# Designing a Minibinder Against a DUF6455 Domain-Containing Protein

## The starting design and how it sits

The target was a DUF6455 domain-containing protein from Thioclava; the sequence shown may be one domain of it. The binder was a minibinder of 63 residues. Every structure and every binding outcome described here was computed by a model, and none was measured at the bench.

Target sequence: MCAAKNLNRHAAMMNRMAQLMGADLSAEMAQGRLSGEGWKDALIRCTECTDPEACVVWLSERDPAQAPAEAPPSYCENRLMMSRLREAARARTEGVE

Starting binder sequence: GLSVREIIDLMMKESERVFKKTGSPEEVFEVIKAILAEHMPGNDDEDNIRNIHKVIIAHLKRQ

Here is the predicted structure of the unmutated complex.
Amino acid sequence: MCAAKNLNRHAAMMNRMAQLMGADLSAEMAQGRLSGEGWKDALIRCTECTDPEACVVWLSERDPAQAPAEAPPSYCENRLMMSRLREAARARTEGVE
Amino acid sequence: GLSVREIIDLMMKESERVFKKTGSPEEVFEVIKAILAEHMPGNDDEDNIRNIHKVIIAHLKRQ
Repeated sequence: MCAAKNLNRHAAMMNRMAQLMGADLSAEMAQGRLSGEGWKDALIRCTECTDPEACVVWLSERDPAQAPAEAPPSYCENRLMMSRLREAARARTEGVE
Repeated sequence: GLSVREIIDLMMKESERVFKKTGSPEEVFEVIKAILAEHMPGNDDEDNIRNIHKVIIAHLKRQ
């Protein structure tokens, strides 16, 4: 299990996961779709992940500039949030925003 | 030592205080770095701090 001493690494992994879902967490924050409490809870969940090495590999195999991933990995503690980000990003790429 | 939750709460609280006082994203970056250096040694890599800083700044500017 990743220890609390890897907080900034987990924040980086979380931001990159969101990018692969087609979103930018700071933009979600700026638009009011992600609250400060929501971000804190998500980061805590990420530090509690039991599969951080699998997450690193999963992230390293993908390039958000090429194409968004269809879904987050099933083991991701934030998979519900990341799935919602993916759905919202699909709507934005259709010009709904 | 502080828990992960307490460290995150401290970062948010001190970032808000500094930003309200100075209006400076750079000062906020430095306070985040100082908190991580003190409470989570080895977690002060500037590239990774930028990920936290970016989100916190977006939060503070919305307020």

The binder met the target through its first helix, its third helix and the loop just before the third. On the first helix, Ile8 sat among the target's Leu7, Lys40, Leu43 and Ile44, while Asp9 formed a salt bridge with the target's Lys40. Met12 lay against Gly36 and Trp39.

In the loop, the side chain of binder Asn43 hydrogen-bonded to the target backbone at Lys5, Leu7 and Asn8, and its own backbone made a further hydrogen bond to Asn8. On the third helix, Ile52, Val55 and Ile56 gathered around the target's Trp39. Ala58 and His59 continued the contact towards Met29, and Arg62 finished it near Ala30 and Gly32.

This design was the first running best. Each variant below was built on the running best of its moment.

## M12G

The first mutation replaced Met12, on the binder's first helix, with glycine. Met12 had rested on the target's Gly36 and Trp39.

The variant was predicted to bind more weakly, so the starting design stayed the running best. Gly12 kept no steady contact with the target, and binder Ile56 lost its contact with Trp39. Glycine has no side chain, so the likely cost was hydrophobic cover over the tryptophan.

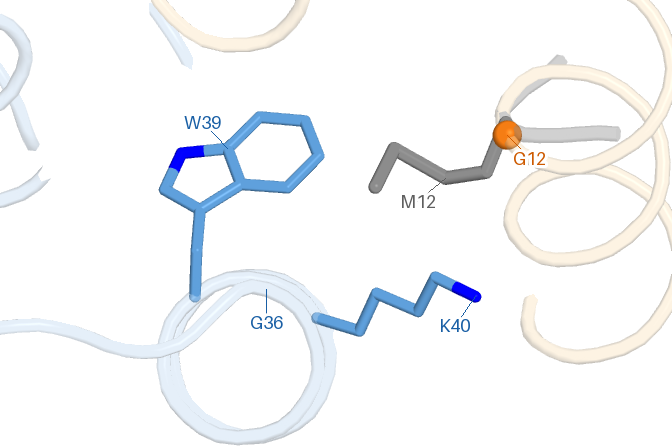
Close-up of M12G, with the old side chain in gray, the new one in orange and target residues Gly36, Trp39 and Lys40 in blue. Throughout, dashed lines are the polar contacts of just the one model drawn; the text counts only contacts that most of the models share.

## I8Y

Next came Ile8, one helical turn earlier. It touched the target's Leu7, Lys40, Leu43 and Ile44, and the mutation put a tyrosine there.

A large predicted loss followed, and the running best did not change. The model no longer settled on a reliable placement for the binder, so there were no new contacts to interpret. One plausible reason is that tyrosine's bulky ring did not fit a site that had held isoleucine.

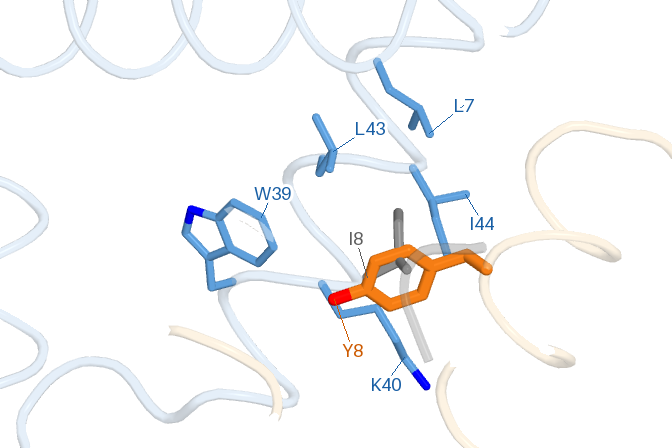
Close-up of I8Y, with target residues Leu7, Trp39, Lys40, Leu43 and Ile44.

## I52F, K54R and R62N

This variant carried three mutations on the third helix. Ile52 packed against the target's Asn8, Ala11 and Trp39. Lys54 formed a salt bridge with Asp24 and touched Ser26. The side chain of Arg62 hydrogen-bonded to the backbone of Ala30 and lay on Gly32. They became phenylalanine, arginine and asparagine respectively.

Together they were predicted to weaken binding severely, and the variant was dropped. Again the model gave no dependable arrangement at the interface. With three changes made at once, the loss could not be assigned to any one of them.

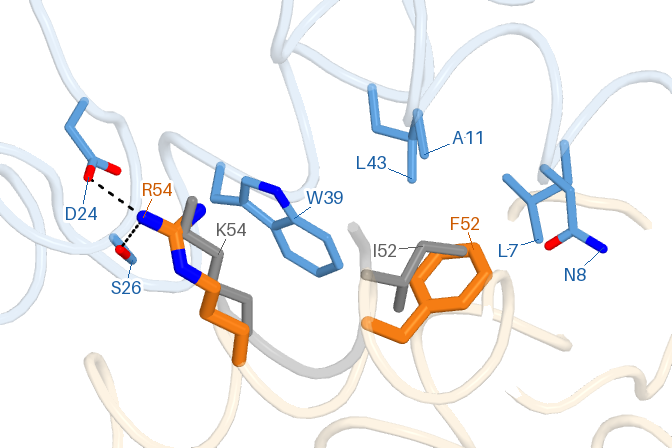
Close-up of I52F and K54R, with target residues Leu7, Asn8, Ala11, Asp24, Ser26, Trp39 and Leu43.

## I8F

The talk now returns to Ile8 and its neighbors Leu7, Lys40, Leu43 and Ile44 on the target. Phenylalanine has an aromatic ring like tyrosine's but lacks the hydroxyl group.

This variant, too, was predicted to bind far more weakly, and the running best held. No trustworthy pose emerged. Since the ring failed with and without its hydroxyl, its size and shape are the likelier problem.

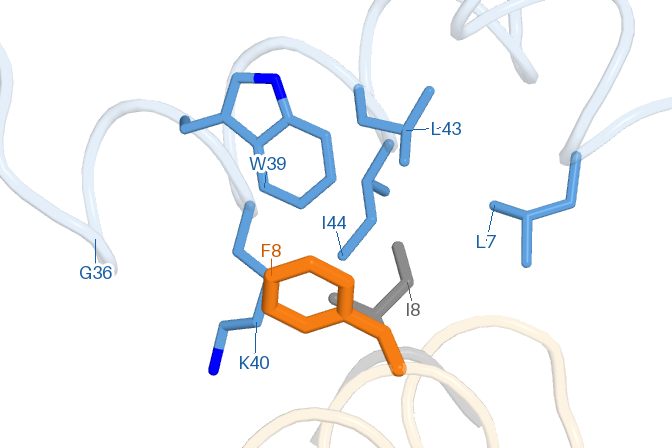
Close-up of I8F, with target residues Leu7, Gly36, Trp39, Lys40, Leu43 and Ile44.

## V4I

Val4, near the start of the binder's first helix, touched the target's Ala4 and Thr47. The mutation to isoleucine added one carbon.

Predicted binding was essentially unchanged, and the running best was kept. Ile4 still touched Thr47 but no longer Ala4, and binder Met40 lost its contact with Lys5. The two side chains are both greasy and close in size, which may be why so little changed.

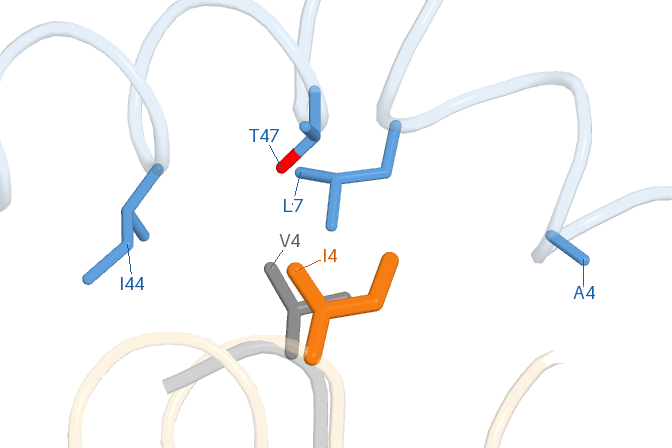
Close-up of V4I, with target residues Ala4, Leu7, Ile44 and Thr47.

## N48E

Asn48 opened the binder's third helix and rested on the target's Asn8. The mutation made it glutamate, which is longer and negatively charged.

Here the model returned a large predicted gain, and N48E became part of the running best. Glu48 still touched Asn8, and binder Asn51 picked up a contact with Ala11, while the salt bridge from binder Lys54 to Asp24 disappeared. These modest shifts do not explain a gain of that size, though the longer side chain may have suited this stretch of the target better.

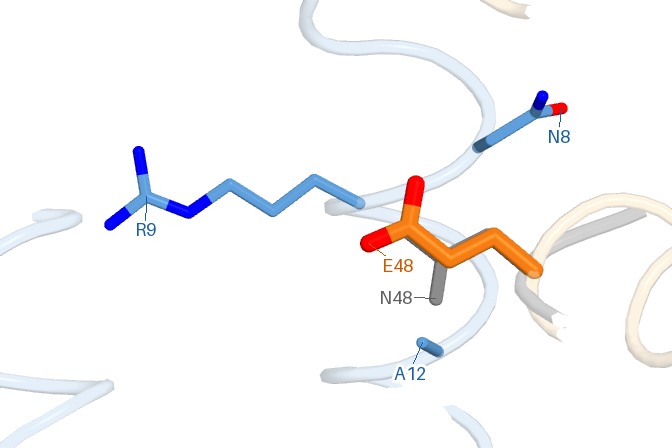
Close-up of N48E, with target residues Asn8, Arg9 and Ala12.

## D45Y, I49V and I52V

Three mutations came together again. Asp45, in the loop, and Ile49, on the third helix, both made only marginal contact with the target's Asn8. Ile52 now packed against Leu7, Asn8, Ala11 and Trp39. The replacements were tyrosine, valine and valine.

The combination was predicted to bind more weakly and was set aside. Tyr45 found no lasting contact, Val49 stayed marginal, and Val52 kept only Trp39. Elsewhere, binder Asn51 lost its hydrogen bond to Asn15. Valine's smaller side chain may have left position 52 underfilled, but the three effects were not separated.

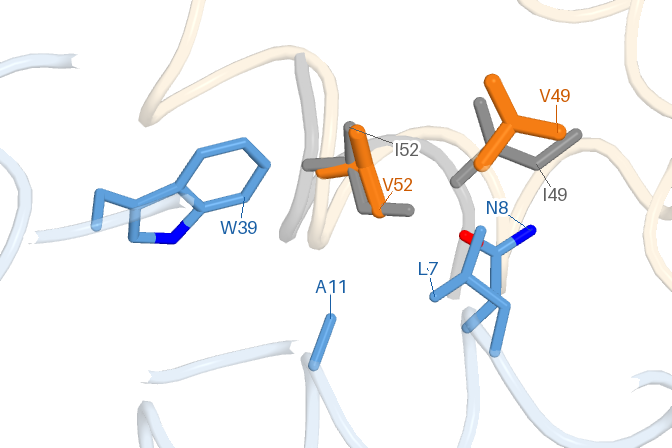
Close-up of I52V and I49V, with target residues Leu7, Asn8, Ala11 and Trp39.

## R62I

Arg62, near the binder's C-terminal end, lay against the target's Gly32. The mutation exchanged its long, charged side chain for isoleucine.

The prediction barely moved, and the running best stayed in place. Ile62 touched Ala30 instead of Gly32. One modest contact had replaced another, which fits the flat result.

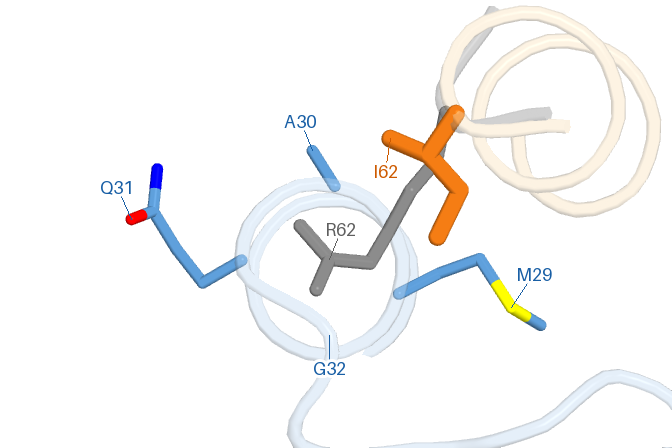
Close-up of R62I, with target residues Met29, Ala30, Gln31 and Gly32.

## I49M

Ile49 grazed the target's Asn8 from the third helix. Methionine, the replacement, is longer and more flexible.

I49M was predicted to strengthen binding, and it joined the running best. Met49 now packed properly against Asn8, although binder Asn43 gave up its own packing there. The extra length probably let the side chain cover a neighbor that isoleucine had only brushed.

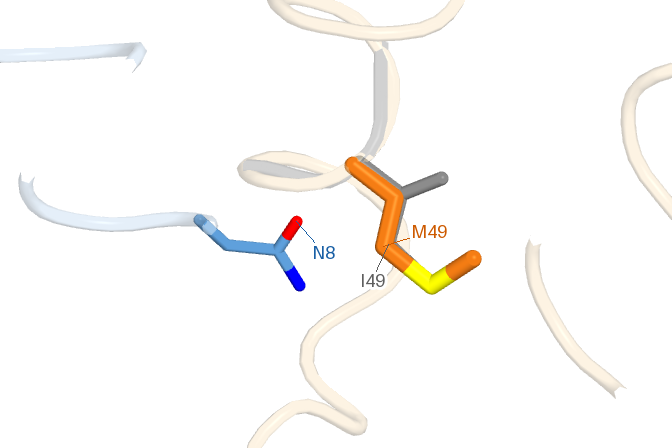
Close-up of I49M, with target residue Asn8.

## A58Y

Ala58 sat on the third helix against the target's Ser26, Met29 and Ala30. The mutation put a large tyrosine in place of this very small residue.

The variant was predicted to bind more weakly, so alanine stayed. Tyr58 touched the same three residues, and binder Arg62 even gained contact with Ala30. The contact list therefore does not account for the loss; crowding by the bulky ring is one possibility.

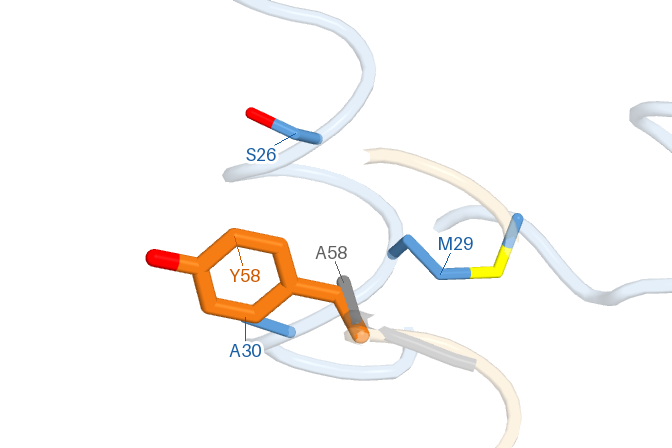
Close-up of A58Y, with target residues Ser26, Met29 and Ala30.

## K54S

Lys54, on the third helix, now rested on the target's Ser26, its salt bridge with Asp24 having already gone. Serine is short and uncharged.

Predicted binding held level, and the mutation was not carried forward. Ser54 made only slight contact with Ser26, and binder Val4 lost Ala4. Lysine's remaining contact here was apparently worth little.

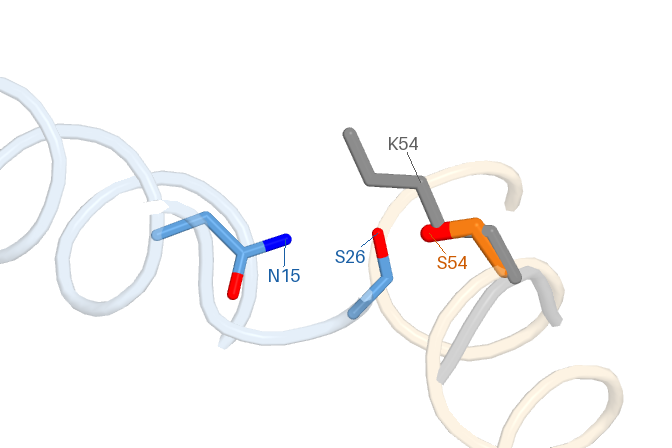
Close-up of K54S, with target residues Asn15 and Ser26.

## M11L, N51S and K54S

K54S reappeared with two companions. Met11, on the first helix, only grazed the target's Leu7. Asn51, on the third, packed on Ala11 and Ala12 and hydrogen-bonded to Asn15. They became leucine and serine.

Again there was no real change in the prediction, and the running best remained as it was. Leu11 still grazed Leu7. Ser51 kept both alanines but lost the hydrogen bond to Asn15, while binder Glu48 gained Ala12. The retained packing may have offset the lost hydrogen bond.

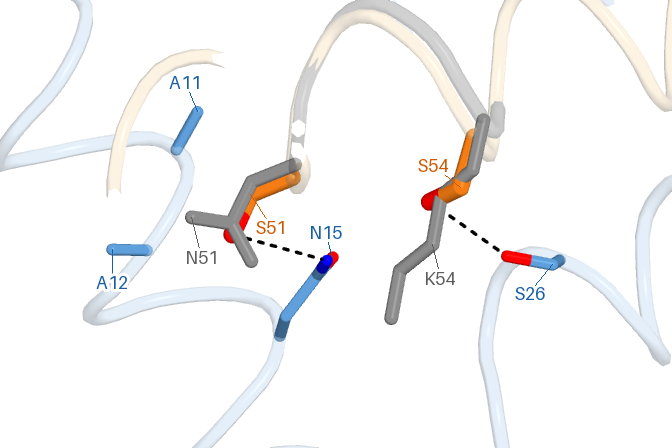
Close-up of N51S and K54S, with target residues Ala11, Ala12, Asn15 and Ser26.

## M12L, E48Q and K54S

This variant also combined three mutations. Met12 covered the target's Gly36 and Trp39. Glu48 packed on Asn8 and Arg9, and formed a salt bridge with Arg9. Lys54 rested on Ser26. The new residues were leucine, glutamine and serine.

Together they brought a predicted gain, and all three entered the running best. Leu12 touched Trp39 only lightly, Ser54 was marginal against Ser26, and Gln48 kept its packing on both Asn8 and Arg9 without the salt bridge. The contacts do not explain the improvement, nor do they show which mutation earned it. They do suggest that a charge at position 48 was dispensable in this setting.

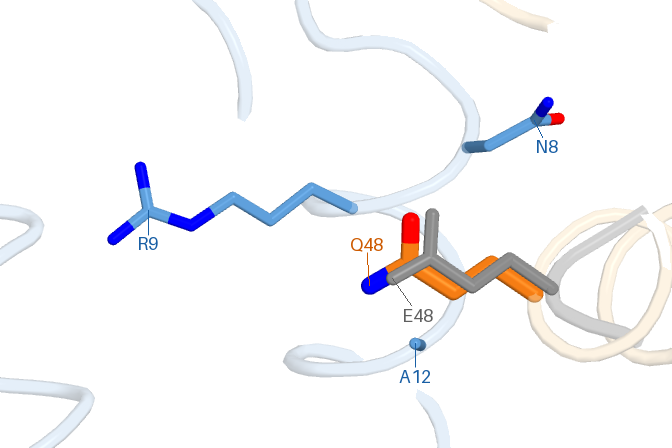
Close-up of E48Q, with target residues Asn8, Arg9 and Ala12.

## I52F

I52F was now tried alone. Ile52 packed on the target's Leu7, Asn8, Ala11 and Trp39, and phenylalanine is both larger and aromatic.

It was predicted to bind far more weakly, and isoleucine was retained. Phe52 kept all four contacts and added Leu43, yet binder Met49 lost Asn8. More contact did not mean better predicted binding; the larger ring may have disturbed the packing around it.

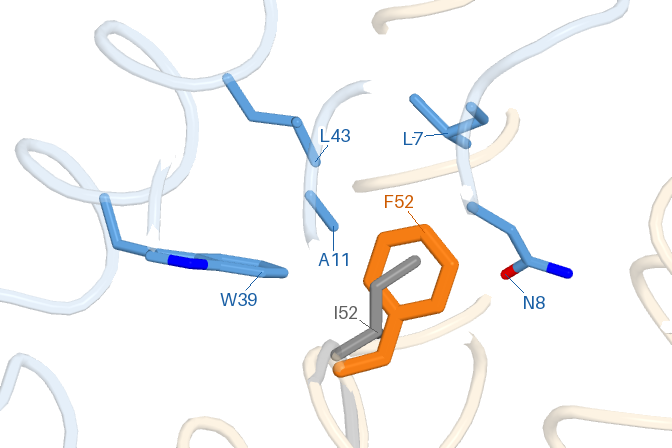
Close-up of I52F, with target residues Leu7, Asn8, Ala11, Trp39 and Leu43.

## H59T

His59, towards the end of the third helix, lay on the target's Met29 and Gly36. The mutation replaced its ring with the much smaller threonine.

The result was a steep predicted loss, and histidine stayed. Thr59 kept Met29 but not Gly36. Nearby, binder Ala58 lost Met29 and Ala30, and Val55 exchanged Leu25 for Met29. Threonine was probably too small to fill the space the ring had occupied.

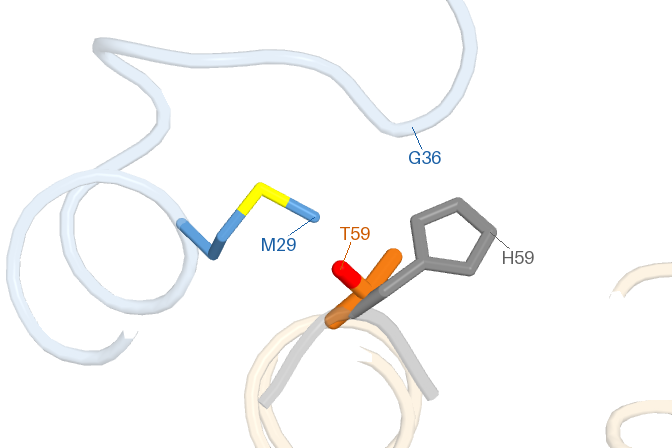
Close-up of H59T, with target residues Met29 and Gly36.

## N43T

Asn43 was the loop residue whose side chain hydrogen-bonded to the target backbone at Lys5, Leu7 and Asn8. It also packed on Asn6, and its own backbone hydrogen-bonded to Asn8. Threonine is polar too, but shaped differently.

The model saw little difference, and the running best kept its asparagine. Thr43 lost the side-chain hydrogen bonds but retained the packing and the backbone hydrogen bond. Those surviving contacts may be why the change was tolerated.

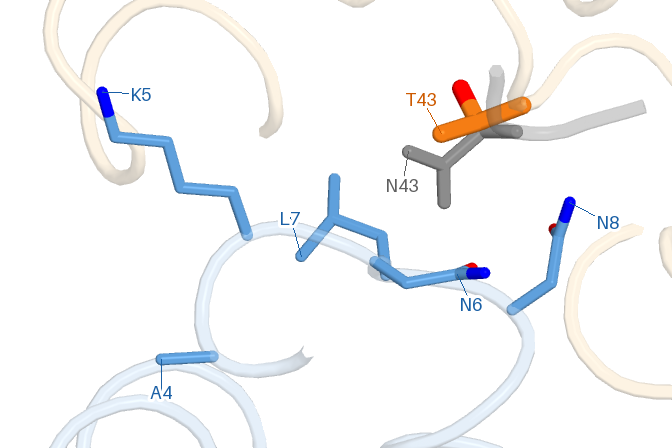
Close-up of N43T, with target residues Ala4, Lys5, Asn6, Leu7 and Asn8.

## D9E

On the first helix, Asp9 held its salt bridge with the target's Lys40. Glutamate carries the same negative charge on a longer side chain.

Predicted binding was about the same, and aspartate stayed in the running best. Glu9 preserved the salt bridge and also packed on Lys40. Keeping the charge pairing probably kept the balance.

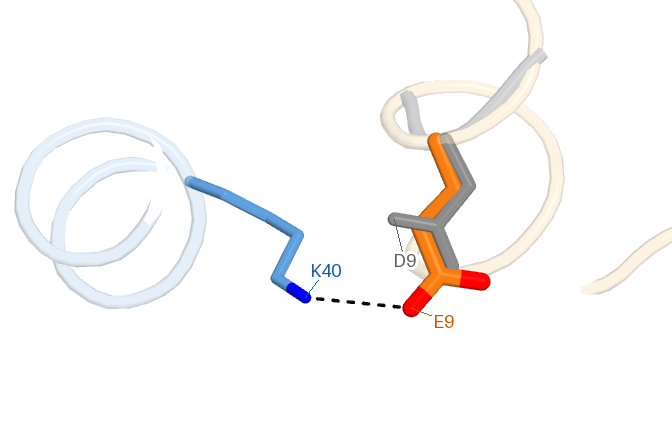
Close-up of D9E, with target residue Lys40.

## L12V, I52N and S54K

Three positions changed at once. Leu12 lightly touched the target's Trp39, Ile52 packed on Leu7, Asn8, Ala11 and Trp39, and Ser54 grazed Ser26. They became valine, asparagine and lysine.

The trio was predicted to weaken binding greatly, and it was rejected. Val12 moved to Lys40, and Lys54 packed on Ser26. Asn52 gained a hydrogen bond to Asn8 but lost its contact with Leu7, and binder Arg5 lost a salt bridge with Asp41. A polar residue in a greasy site is a plausible contributor, though the variant does not isolate it.

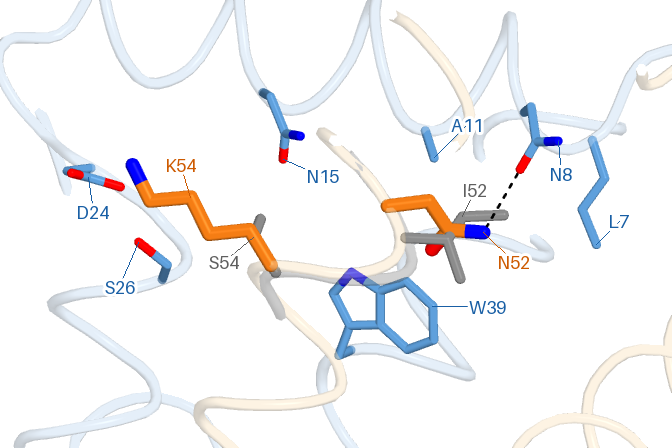
Close-up of I52N and S54K, with target residues Leu7, Asn8, Ala11, Asn15, Asp24, Ser26 and Trp39.

## Q48T

Gln48 packed on the target's Asn8 and Arg9 from the start of the third helix. The mutation shortened it to threonine.

The variant was predicted to bind more weakly, leaving glutamine in the running best. Thr48 hydrogen-bonded to Asn8 but no longer reached Arg9, and binder Met49 lost its contact with Asn8. The shorter side chain probably gave up useful reach.

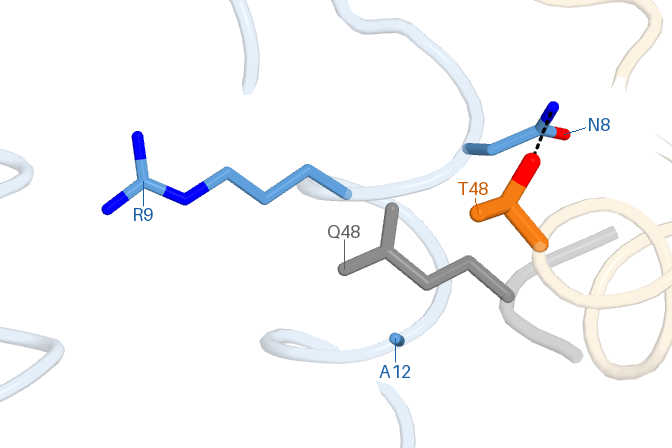
Close-up of Q48T, with target residues Asn8, Arg9 and Ala12.

## The overall best

The overall best was the variant that brought in M12L, E48Q and K54S on top of I49M. Relative to the start, it carried leucine at 12, glutamine at 48, methionine at 49 and serine at 54, and it was predicted to bind far more tightly.

Final binder sequence: GLSVREIIDLMLKESERVFKKTGSPEEVFEVIKAILAEHMPGNDDEDQMRNIHSVIIAHLKRQ

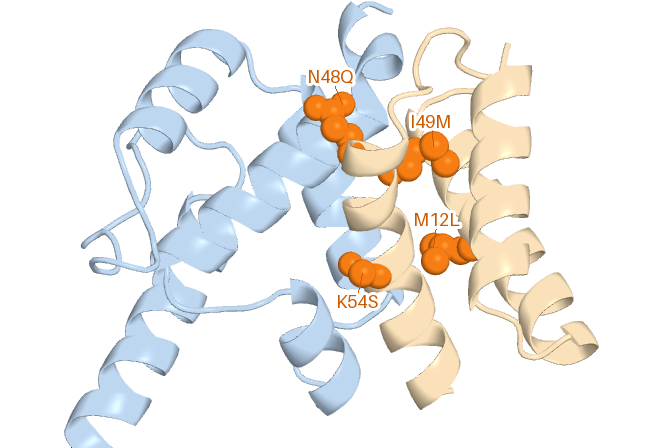
The whole final complex, with the target in pale blue, the binder in pale orange and the side chains that differ from the start as orange spheres.

## What this target wants from a binder

The predictions favor a greasy core of moderate size facing the target's Leu7, Ala11, Trp39 and Leu43. Isoleucine served best at binder positions 8 and 52. Aromatic rings were heavily penalized at both; at 52, valine and asparagine also appeared in weaker variants, but only alongside other changes. Position 12 favored a hydrophobic side chain over glycine, though the benefit of leucine over methionine was never isolated.

At the start of the third helix, the predictions favored reach towards Asn8 and Arg9. Glutamate or glutamine at 48 looked better than shorter asparagine or threonine, and methionine at 49 better than isoleucine. Further along, small alanine suited position 58, and histidine at 59 was far preferable to threonine.

A negative charge at position 9 is worth keeping opposite the target's Lys40, since aspartate and glutamate performed alike. Positions 4, 43, 54 and 62 each tolerated the single substitution that was clearly tested there, so they offer room for adjustment. Above all, the predictions advise against judging a mutation by its contacts alone: large rings at 52 and 58 kept their neighbors and still lost predicted strength.